The target was a DUF664 domain-containing protein from Micrococcales, and the binder was a small helical minibinder. Every structure and every verdict below came from computation, with binding judged by a predicted interface score; nothing was measured in a laboratory.

Target sequence: MTAGITRATLQWYIDSALAKLLARADELDEVGGAELLCRQPEVEGANSVYALIVHCCGVMERWGGETIAGRSISRDRSAEFTAAGTLDQLEAIVAAQRRRWVEDLADFEADEVPRGPDGWEEGDPEPITQGFVALHVVEELFQHLGHVDLSVDLVRGR

Starting binder sequence: SELSPEIRALAELIMINPGYGIRRLLRKAAGNPSIRDELKAPKRDDPAAQAEAAEASRKVDFSDEEAVIAFLRSL

Predicted structure:
Amino acid sequence: MTAGITRATLQWYIDSALAKLLARADELDEVGGAELLCRQPEVEGANSVYALIVHCCGVMERWGGETIAGRSISRDRSAEFTAAGTLDQLEAIVAAQRRRWVEDLADFEADEVPRGPDGWEEGDPEPITQGFVALHVVEELFQHLGHVDLSVDLVRGR
Amino acid sequence: SELSPEIRALAELIMINPGYGIRRLLRKAAGNPSIRDELKAPKRDDPAAQAEAAEASRKVDFSDEEAVIAFLRSL
Repeated sequence: MTAGITRATLQWYIDSALAKLLARADELDEVGGAELLCRQPEVEGANSVYALIVHCCGVMERWGGETIAGRSISRDRSAEFTAAGTLDQLEAIVAAQRRRWVEDLADFEADEVPRGPDGWEEGDPEPITQGFVALHVVEELFQHLGHVDLSVDLVRGR
Repeated sequence: SELSPEIRALAELIMINPGYGIRRLLRKAAGNPSIRDELKAPKRDDPAAQAEAAEASRKVDFSDEEAVIAFLRSL
């Protein structure tokens, strides 16, 4: 390996983000259970911690499964933002998605083109690689960790 | 061998973060005797058993799924 991002480094950052996301969910669950975990903040555009984490799993499914691995997926993005459940159910969702991510990246080649539709928005850099897509997933997870941090503050009070 | 969905999820949580995953294991085992029996995990209020589990966990490569599963089954 002469250059590029490794699968191990990617996994470290993915796991780092997932761990931090779950830690905030666990915090809310300890304070107020599923009700607080799933509470919609009273700020327009803000989302519950539960929904944000489910959305992160959807991001991993879309880009890891469909784009990088070329796997046929079924995803309802809008449903992610109304998702609700218990911490146990959320953990099961995250665990299943992490397992799929590991499997989807089994043949990861950072400098090669994606194996499925890239679906990149108009105006994005071209061409894109599997490494570019994987870094975007890391970017999305840490961006949403910031949203989760704010949602935690909002639902816990002033 | 086929793991229950609950044990499979716990293994994955431990691979995400050993500290988080092991804390969740102990809390789930305390509240669910069937998880406790399947994993033989120490009771939450048994400090000696918790210390033994913590000692065993220090020697496990938590990036290795087979090692994590073996750890869970050895508790």

In the starting model, the binder lay against two helical stretches of the target, one running from Asp15 to Glu30 and the other from Leu87 to Arg99. Binder helix 1 supplied Glu12, which paired with the target's Arg98 and Arg99 and also packed on Ala95. Beside it, binder Leu13 rested on target Glu91, and binder Ile16 packed against Leu18, Ala19 and Arg98 of the target. Binder Asn17, in the loop that followed, touched target Ala19.

Binder helix 2 brought Tyr20, which packed on the target's Leu22, Asp26 and Glu91 and hydrogen-bonded to Glu91. Further along, the binder's Arg24, Arg27 and Lys28 faced acidic target residues: Asp88 and Glu91 for Arg24 and Lys28, Glu30 for Arg27. Binder Glu65, on helix 5, formed a salt bridge with target Arg99. The interface thus combined a small nonpolar patch with charges that were largely complementary.

Each mutant below was compared with the parent sequence, meaning the best design up to that point. A mutant that ranked higher became the new parent.

### L13K and Y20F

The first mutant changed two helical positions facing the target. Binder Leu13 had packed on target Glu91; binder Tyr20 had packed on Leu22, Asp26 and Glu91 and hydrogen-bonded to Glu91. The mutant underperformed the parent sequence in silico by a large margin, so the parent was kept. The model gave no reliable placement for either new side chain. One plausible factor was that phenylalanine has no hydroxyl with which to keep the bond to Glu91, but L13K came along with it, and the two effects could not be separated.

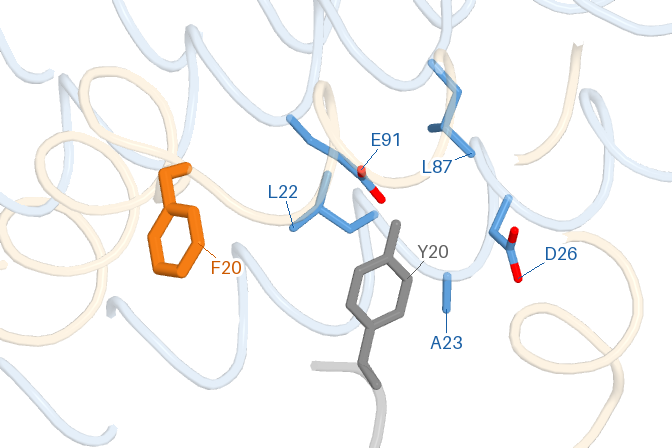
Close-up of Y20F laid onto the earlier design's pose, with the old side chain in gray, the new one in orange and target residues Leu22, Ala23, Asp26, Leu87 and Glu91 in blue. In every panel, a dashed line is a polar contact in that particular model; the text follows the consensus of the predictions, so the two can differ.

### A9V and D37E

Binder Ala9, on helix 1, made only glancing contact with target Ala95. Binder Asp37, on helix 3, had no steady contact with the target. With both substitutions, the mutant was a better predicted binder and became the new parent sequence. Val9 now packed on the target's Glu91, Ala92 and Ala95, while Glu37 still touched nothing there. The larger nonpolar side chain probably helped by covering more of this surface, although the contribution of D37E was not isolated.

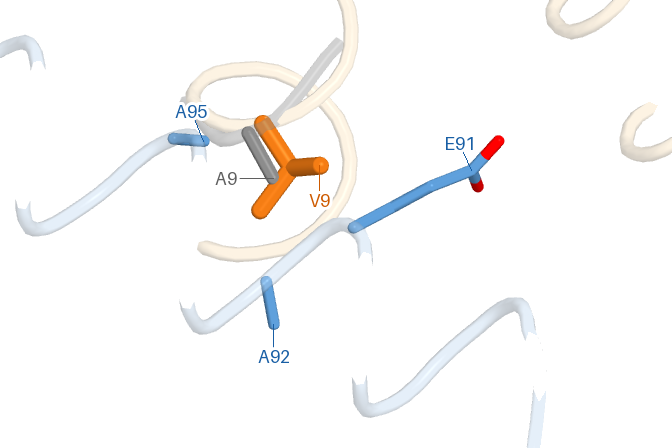
Close-up of A9V with target residues Glu91, Ala92 and Ala95.

### I16V and R23Y

Binder Ile16 packed on the target's Leu18, Ala19 and Arg98, and binder Arg23, on helix 2, formed a salt bridge with target Asp26. Changing both made the mutant a far poorer predicted binder, and the parent sequence stood. Val16 kept its neighbors and added target Asp15; Tyr23 hydrogen-bonded to Asp26 and Glu30 of the target. Yet binder Tyr20 no longer packed on target Glu91. Losing the positive charge at position 23 may have mattered, since a neutral tyrosine cannot form a salt bridge with an acid.

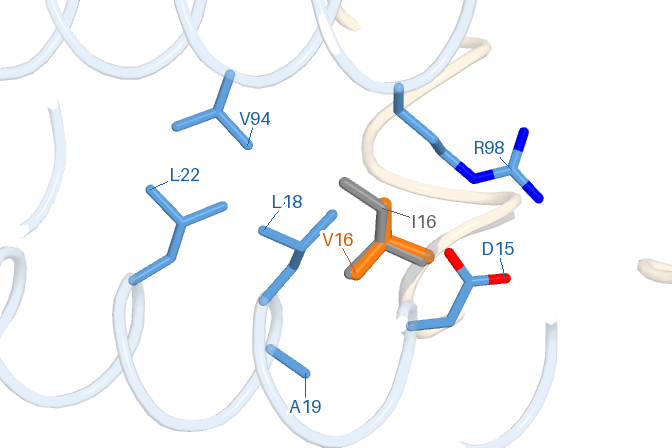
Close-up of I16V with target residues Asp15, Leu18, Ala19, Leu22, Val94 and Arg98.

### E12K and E65Q

Both substitutions removed a negative charge facing target arginines. Binder Glu12 had formed salt bridges with Arg98 and Arg99 while packing on them and on Ala95; binder Glu65 had paired with Arg99. The mutant was expected to be a much weaker binder, and the parent sequence was retained. No dependable new contacts could be read from the model. The likely reason was electrostatic: lysine put a positive charge where the target was already positive, and glutamine left Arg99 without its charged partner on helix 5.

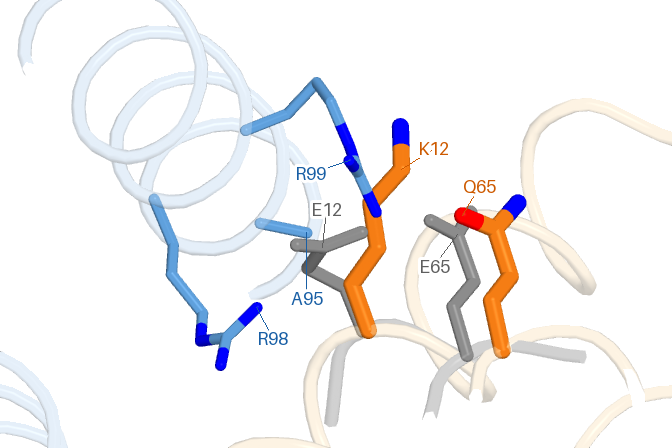
Close-up of E12K and E65Q laid onto the earlier design's pose, with target residues Ala95, Arg98 and Arg99.

### I16V and Y20Q

Here I16V returned with a different companion. Binder Ile16 packed on the target's Leu18, Ala19 and Arg98; binder Tyr20 packed on Leu22, Ala23, Asp26 and Glu91 and hydrogen-bonded to Glu91. In silico, the pair underperformed the parent sequence severely and was not carried forward. Val16 lost its contact with target Arg98. The side chain of Gln20 turned to target Ala19, packing there and hydrogen-bonding to its backbone. Giving up the broad aromatic surface of tyrosine was a probable cost, though the smaller Val16 may have added to it.

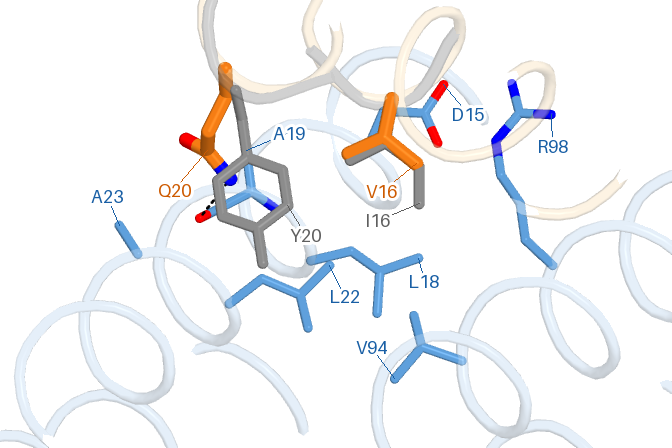
Close-up of I16V and Y20Q with target residues Asp15, Leu18, Ala19, Leu22, Ala23, Val94 and Arg98.

### I16F and E65P

This mutant enlarged binder residue 16, which sat against the target's Leu18, Ala19 and Arg98, and replaced binder Glu65, the partner of target Arg99. It was a far poorer predicted binder, leaving the parent sequence in place. The new side chains had no trustworthy modelled position. Phenylalanine may have been too bulky for the space isoleucine filled, while proline removed a charge and is generally disruptive within a helix. Either change could have been responsible.

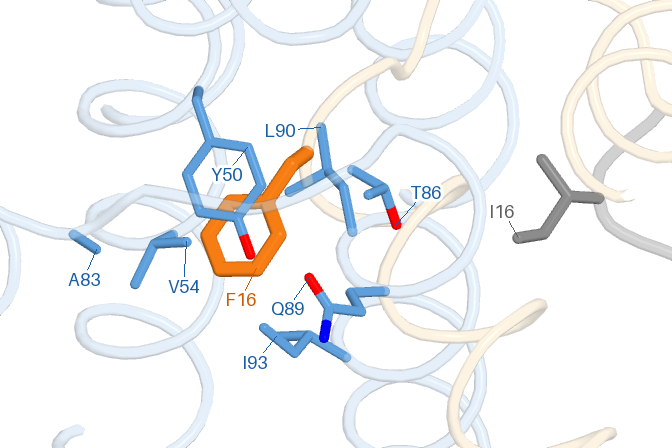
Close-up of I16F laid onto the earlier design's pose, with target residues Tyr50, Val54, Ala83, Thr86, Gln89, Leu90 and Ile93.

### E12Y and Y20W

Two aromatic residues were introduced together. Binder Glu12 had held target Arg98 and Arg99 through salt bridges and packed on Ala95, while binder Tyr20 had packed on the target's Leu22, Ala23, Asp26 and Glu91, with a hydrogen bond to Glu91. The prediction was for a much weaker binder, so the parent sequence remained. Neither aromatic side chain was placed with confidence. Tyrosine at position 12 could not replace the lost negative charge, and tryptophan was bulkier than the tyrosine it displaced; the result did not show which mattered more.

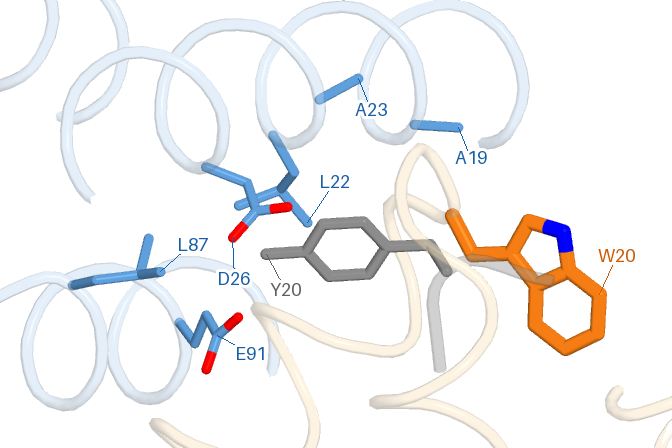
Close-up of Y20W laid onto the earlier design's pose, with target residues Ala19, Leu22, Ala23, Asp26, Leu87 and Glu91.

### Y20L and R24F

Both changes fell on binder helix 2. Tyr20 had packed on the target's Leu22, Ala23, Asp26 and Glu91 and hydrogen-bonded to Glu91. Arg24 had packed on target Leu87 and Glu91 and formed salt bridges with Asp88 and Glu91. By a wide margin, the mutant underperformed in silico, and the parent sequence was kept. The modelled interface was too uncertain to yield new contacts. Two nonpolar side chains had replaced polar and charged ones beside acidic residues, a probable mismatch.

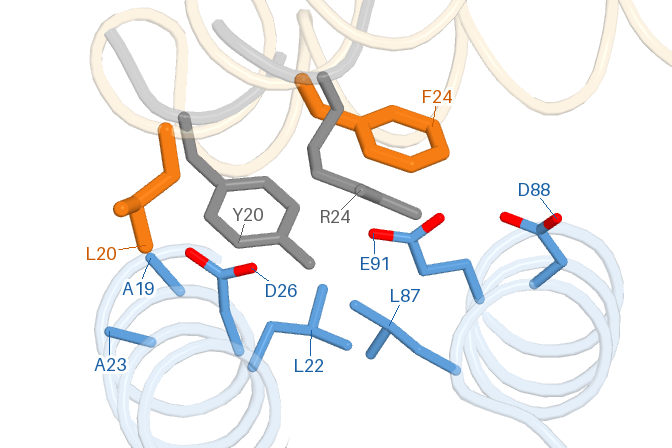
Close-up of R24F and Y20L laid onto the earlier design's pose, with target residues Ala19, Leu22, Ala23, Asp26, Leu87, Asp88 and Glu91.

### M15E and Y20F

Y20F was tried again, now beside M15E. Binder Met15 only skimmed the target's Asp15, Arg98 and Arg99; binder Tyr20 made its usual packing contacts and its hydrogen bond to target Glu91. The mutant was expected to bind far more weakly, so the parent sequence did not change. Phe20 still packed on target Leu22 and Asp26 but lost Ala23 and Glu91. Elsewhere, binder Val9 let go of target Ala95, and binder Glu12 lost both its packing and its salt bridge with Arg98. The missing hydroxyl likely contributed, but M15E may have disturbed the neighboring contacts.

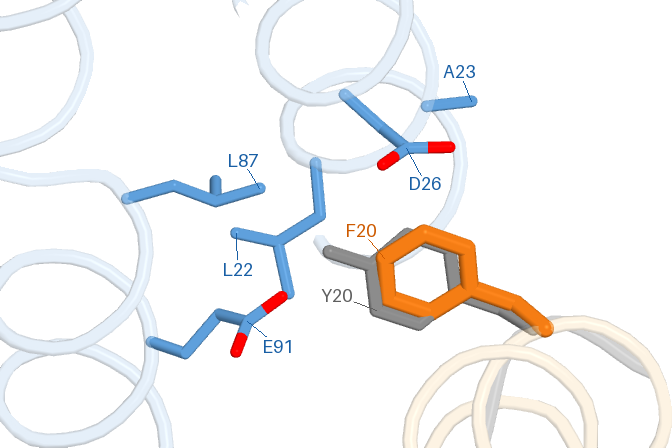
Close-up of Y20F with target residues Leu22, Ala23, Asp26, Leu87 and Glu91.

### Y20I and R23F

Binder Tyr20 had packed on the target's Leu22, Ala23, Asp26 and Glu91 and hydrogen-bonded to Glu91; binder Arg23 had formed a salt bridge with Asp26. Replacing both with nonpolar residues gave a far poorer predicted binder, and the parent sequence was carried on. The model could not place either side chain convincingly. Loss of polar and charged partners for target Glu91 and Asp26 was a reasonable explanation for the pair, not for either substitution alone.

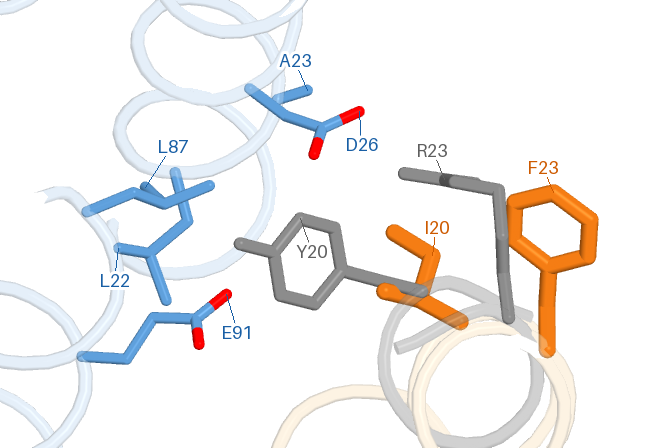
Close-up of Y20I and R23F with target residues Leu22, Ala23, Asp26, Leu87 and Glu91.

### L3F and A53I

These substitutions lay away from the interface: binder Leu3 in the N-terminal loop and binder Ala53 on helix 4, neither in steady contact with the target. The mutant outperformed the parent sequence in silico and replaced it. Phe3 and Ile53 still made no steady contact with the target, so the interface did not explain the gain. An indirect effect on the binder's own fold was possible, but the contacts did not demonstrate one.

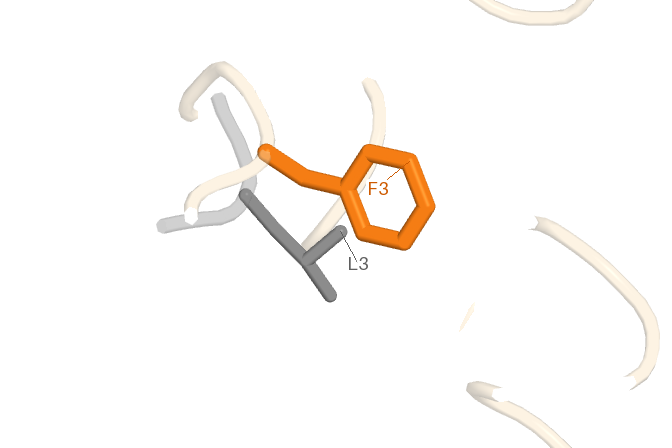
Close-up of L3F, with no target residue close enough to be drawn.

### I7V and E52R

Again, both positions lacked steady target contact. Binder Ile7 belonged to helix 1 and binder Glu52 to helix 4. The mutant was expected to be a stronger binder and became the parent sequence. Val7 and Arg52 remained clear of the target. I7V was a modest trim of a nonpolar side chain, whereas E52R reversed a charge; nothing in the contacts showed which one helped, or why.

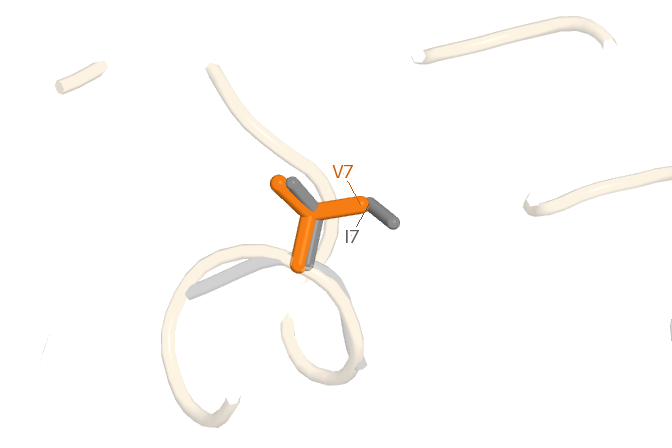
Close-up of I7V, with no target residue close enough to be drawn.

### Y20E and R23I

Binder Tyr20 packed on the target's Leu22, Asp26 and Glu91 and hydrogen-bonded to Glu91, while binder Arg23 paired with Asp26. Once both were substituted, the mutant became a far poorer predicted binder, and the parent sequence was retained. Glu20 sat near target Asp26, a residue of like charge, and Ile23 made no steady contact. Binder Arg24 gained a salt bridge with Asp26 but lost the one with Asp88 and its packing on Leu87; binder Arg27 lost its salt bridge with Asp26. Added negative charge beside an acidic patch was the probable fault.

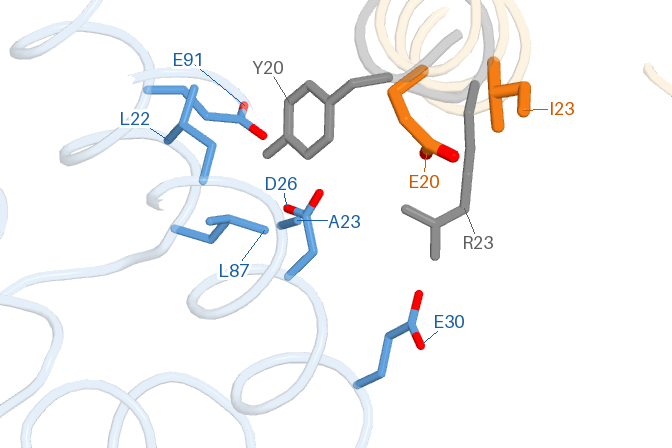
Close-up of Y20E and R23I with target residues Leu22, Ala23, Asp26, Glu30, Leu87 and Glu91.

### I16H and R24N

Binder Ile16 packed on the target's Leu18, Ala19 and Arg98. Binder Arg24 packed on Leu87 and Glu91 and formed salt bridges with Asp88 and Glu91. The double substitution underperformed heavily in silico, leaving the parent sequence unchanged. No new contacts could be trusted. Histidine was more polar than the isoleucine facing Leu18 and Ala19, and asparagine lacked arginine's charge and length; both may have weakened the fit.

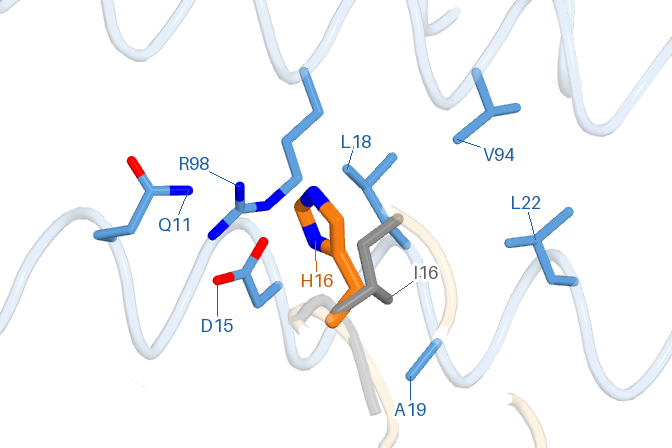
Close-up of I16H laid onto the earlier design's pose, with target residues Gln11, Asp15, Leu18, Ala19, Leu22, Val94 and Arg98.

### E12Q and L13A

Two neighbors on binder helix 1 changed. Glu12 packed on target Ala95, Arg98 and Arg99 and formed salt bridges with both arginines; Leu13 packed on target Glu91. The mutant was a poorer predicted binder, though the drop was less severe than for many others, and the parent sequence stayed. Gln12 still packed on Ala95 and hydrogen-bonded to Arg98, but Ala13 had no steady contact. Lost charge at one position and lost bulk at the other were both likely costs.

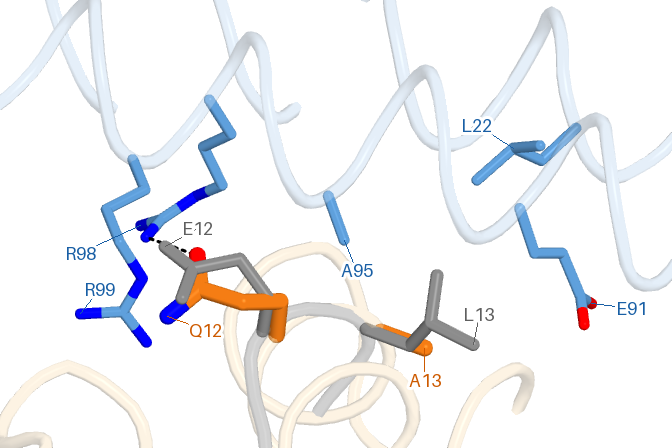
Close-up of E12Q and L13A with target residues Leu22, Glu91, Ala95, Arg98 and Arg99.

### I14L and R44E

Neither binder Ile14, on helix 1, nor binder Arg44, in a loop, steadily touched the target. Even so, the mutant was expected to be a far weaker binder, and the parent sequence was kept. The new side chains could not be placed reliably. The first substitution preserved nonpolar character and the second reversed a charge, but the contacts did not explain the size of the fall.

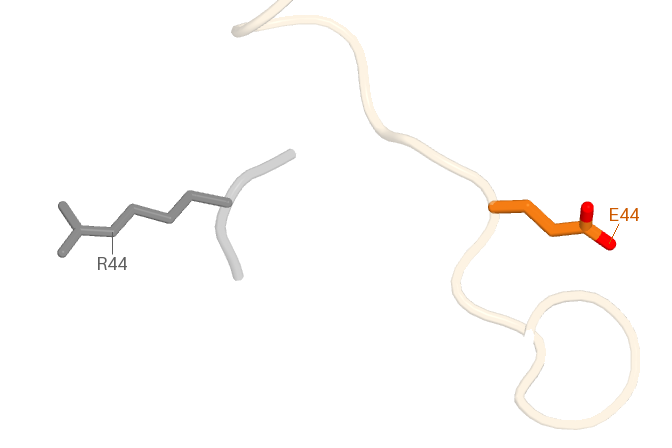
Close-up of R44E laid onto the earlier design's pose, with no target residue close enough to be drawn.

### M15Y and R23Q

Binder Met15 lightly grazed the target's Asp15, Arg98 and Arg99, and binder Arg23 formed a salt bridge with Asp26. With both replaced, the mutant underperformed the parent sequence in silico, plainly but not drastically, and was set aside. Tyr15 did pack on target Arg98, yet Gln23 only grazed Asp26. The extra aromatic contact apparently did not make up for the lost salt bridge, although M15Y could have carried a cost of its own.

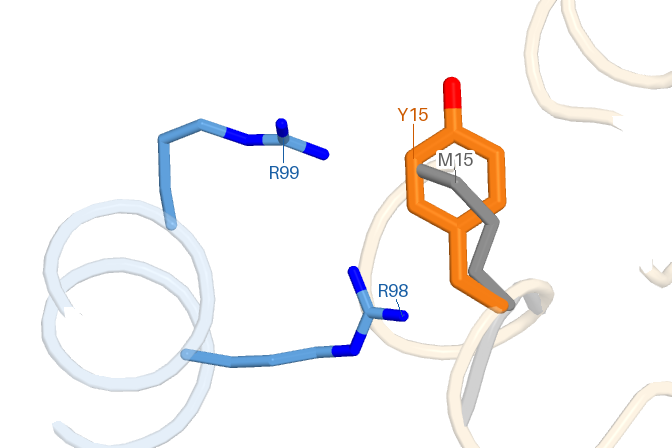
Close-up of M15Y with target residues Arg98 and Arg99.

### The final design and what the target favored

The best design was therefore the parent sequence left by I7V and E52R, which also carried A9V, D37E, L3F and A53I. It was a far better predicted binder than the starting design.

Final binder sequence: SEFSPEVRVLAELIMINPGYGIRRLLRKAAGNPSIREELKAPKRDDPAAQARIAEASRKVDFSDEEAVIAFLRSL

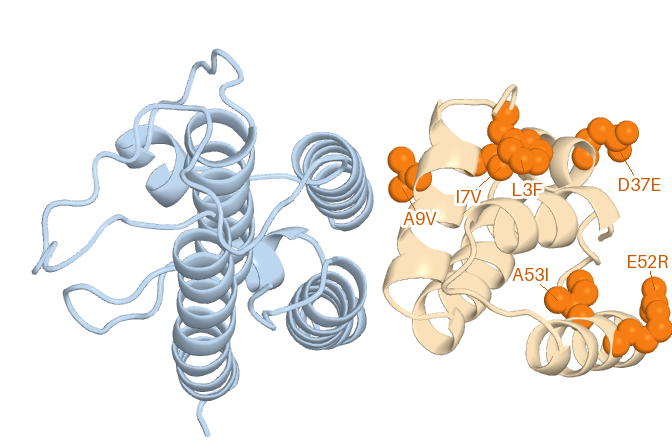
The whole final complex, with the target in pale blue, the binder in pale orange and the side chains that differ from the start as orange spheres.

The predictions favored a binder that matched the target's surface region by region. Near target Ala95, Arg98 and Arg99, they favored acidic side chains at binder positions 12 and 65. Every mutant that lost the acid at either position ranked lower, though always alongside a second substitution.

Against target Leu18 and Ala19, isoleucine at binder position 16 was the safest choice. Valine, phenylalanine and histidine all appeared in losing pairs, so none was condemned alone. Valine at position 9 and leucine at position 13 added nonpolar cover around Glu91, with Val9 also reaching Ala92 and Ala95.

Position 20 favored tyrosine, which combined an aromatic ring with a hydroxyl that could bond to target Glu91. Phenylalanine, tryptophan, leucine, isoleucine, glutamine and glutamate all accompanied large predicted losses, again in pairs. Around target Asp26, Glu30, Asp88 and Glu91, the predictions favored basic residues at binder positions 23, 24, 27 and 28. Substitutions at 23 and 24 always came with losses; 27 and 28 were never varied, so their value was inferred from their salt bridges alone.

The main things to avoid were positive charge facing the arginines, negative charge facing the acidic patch, and the loss of Tyr20. Positions away from the interface also deserved care: some changes there came with predicted gains and others with a large loss, none of which the contacts explained.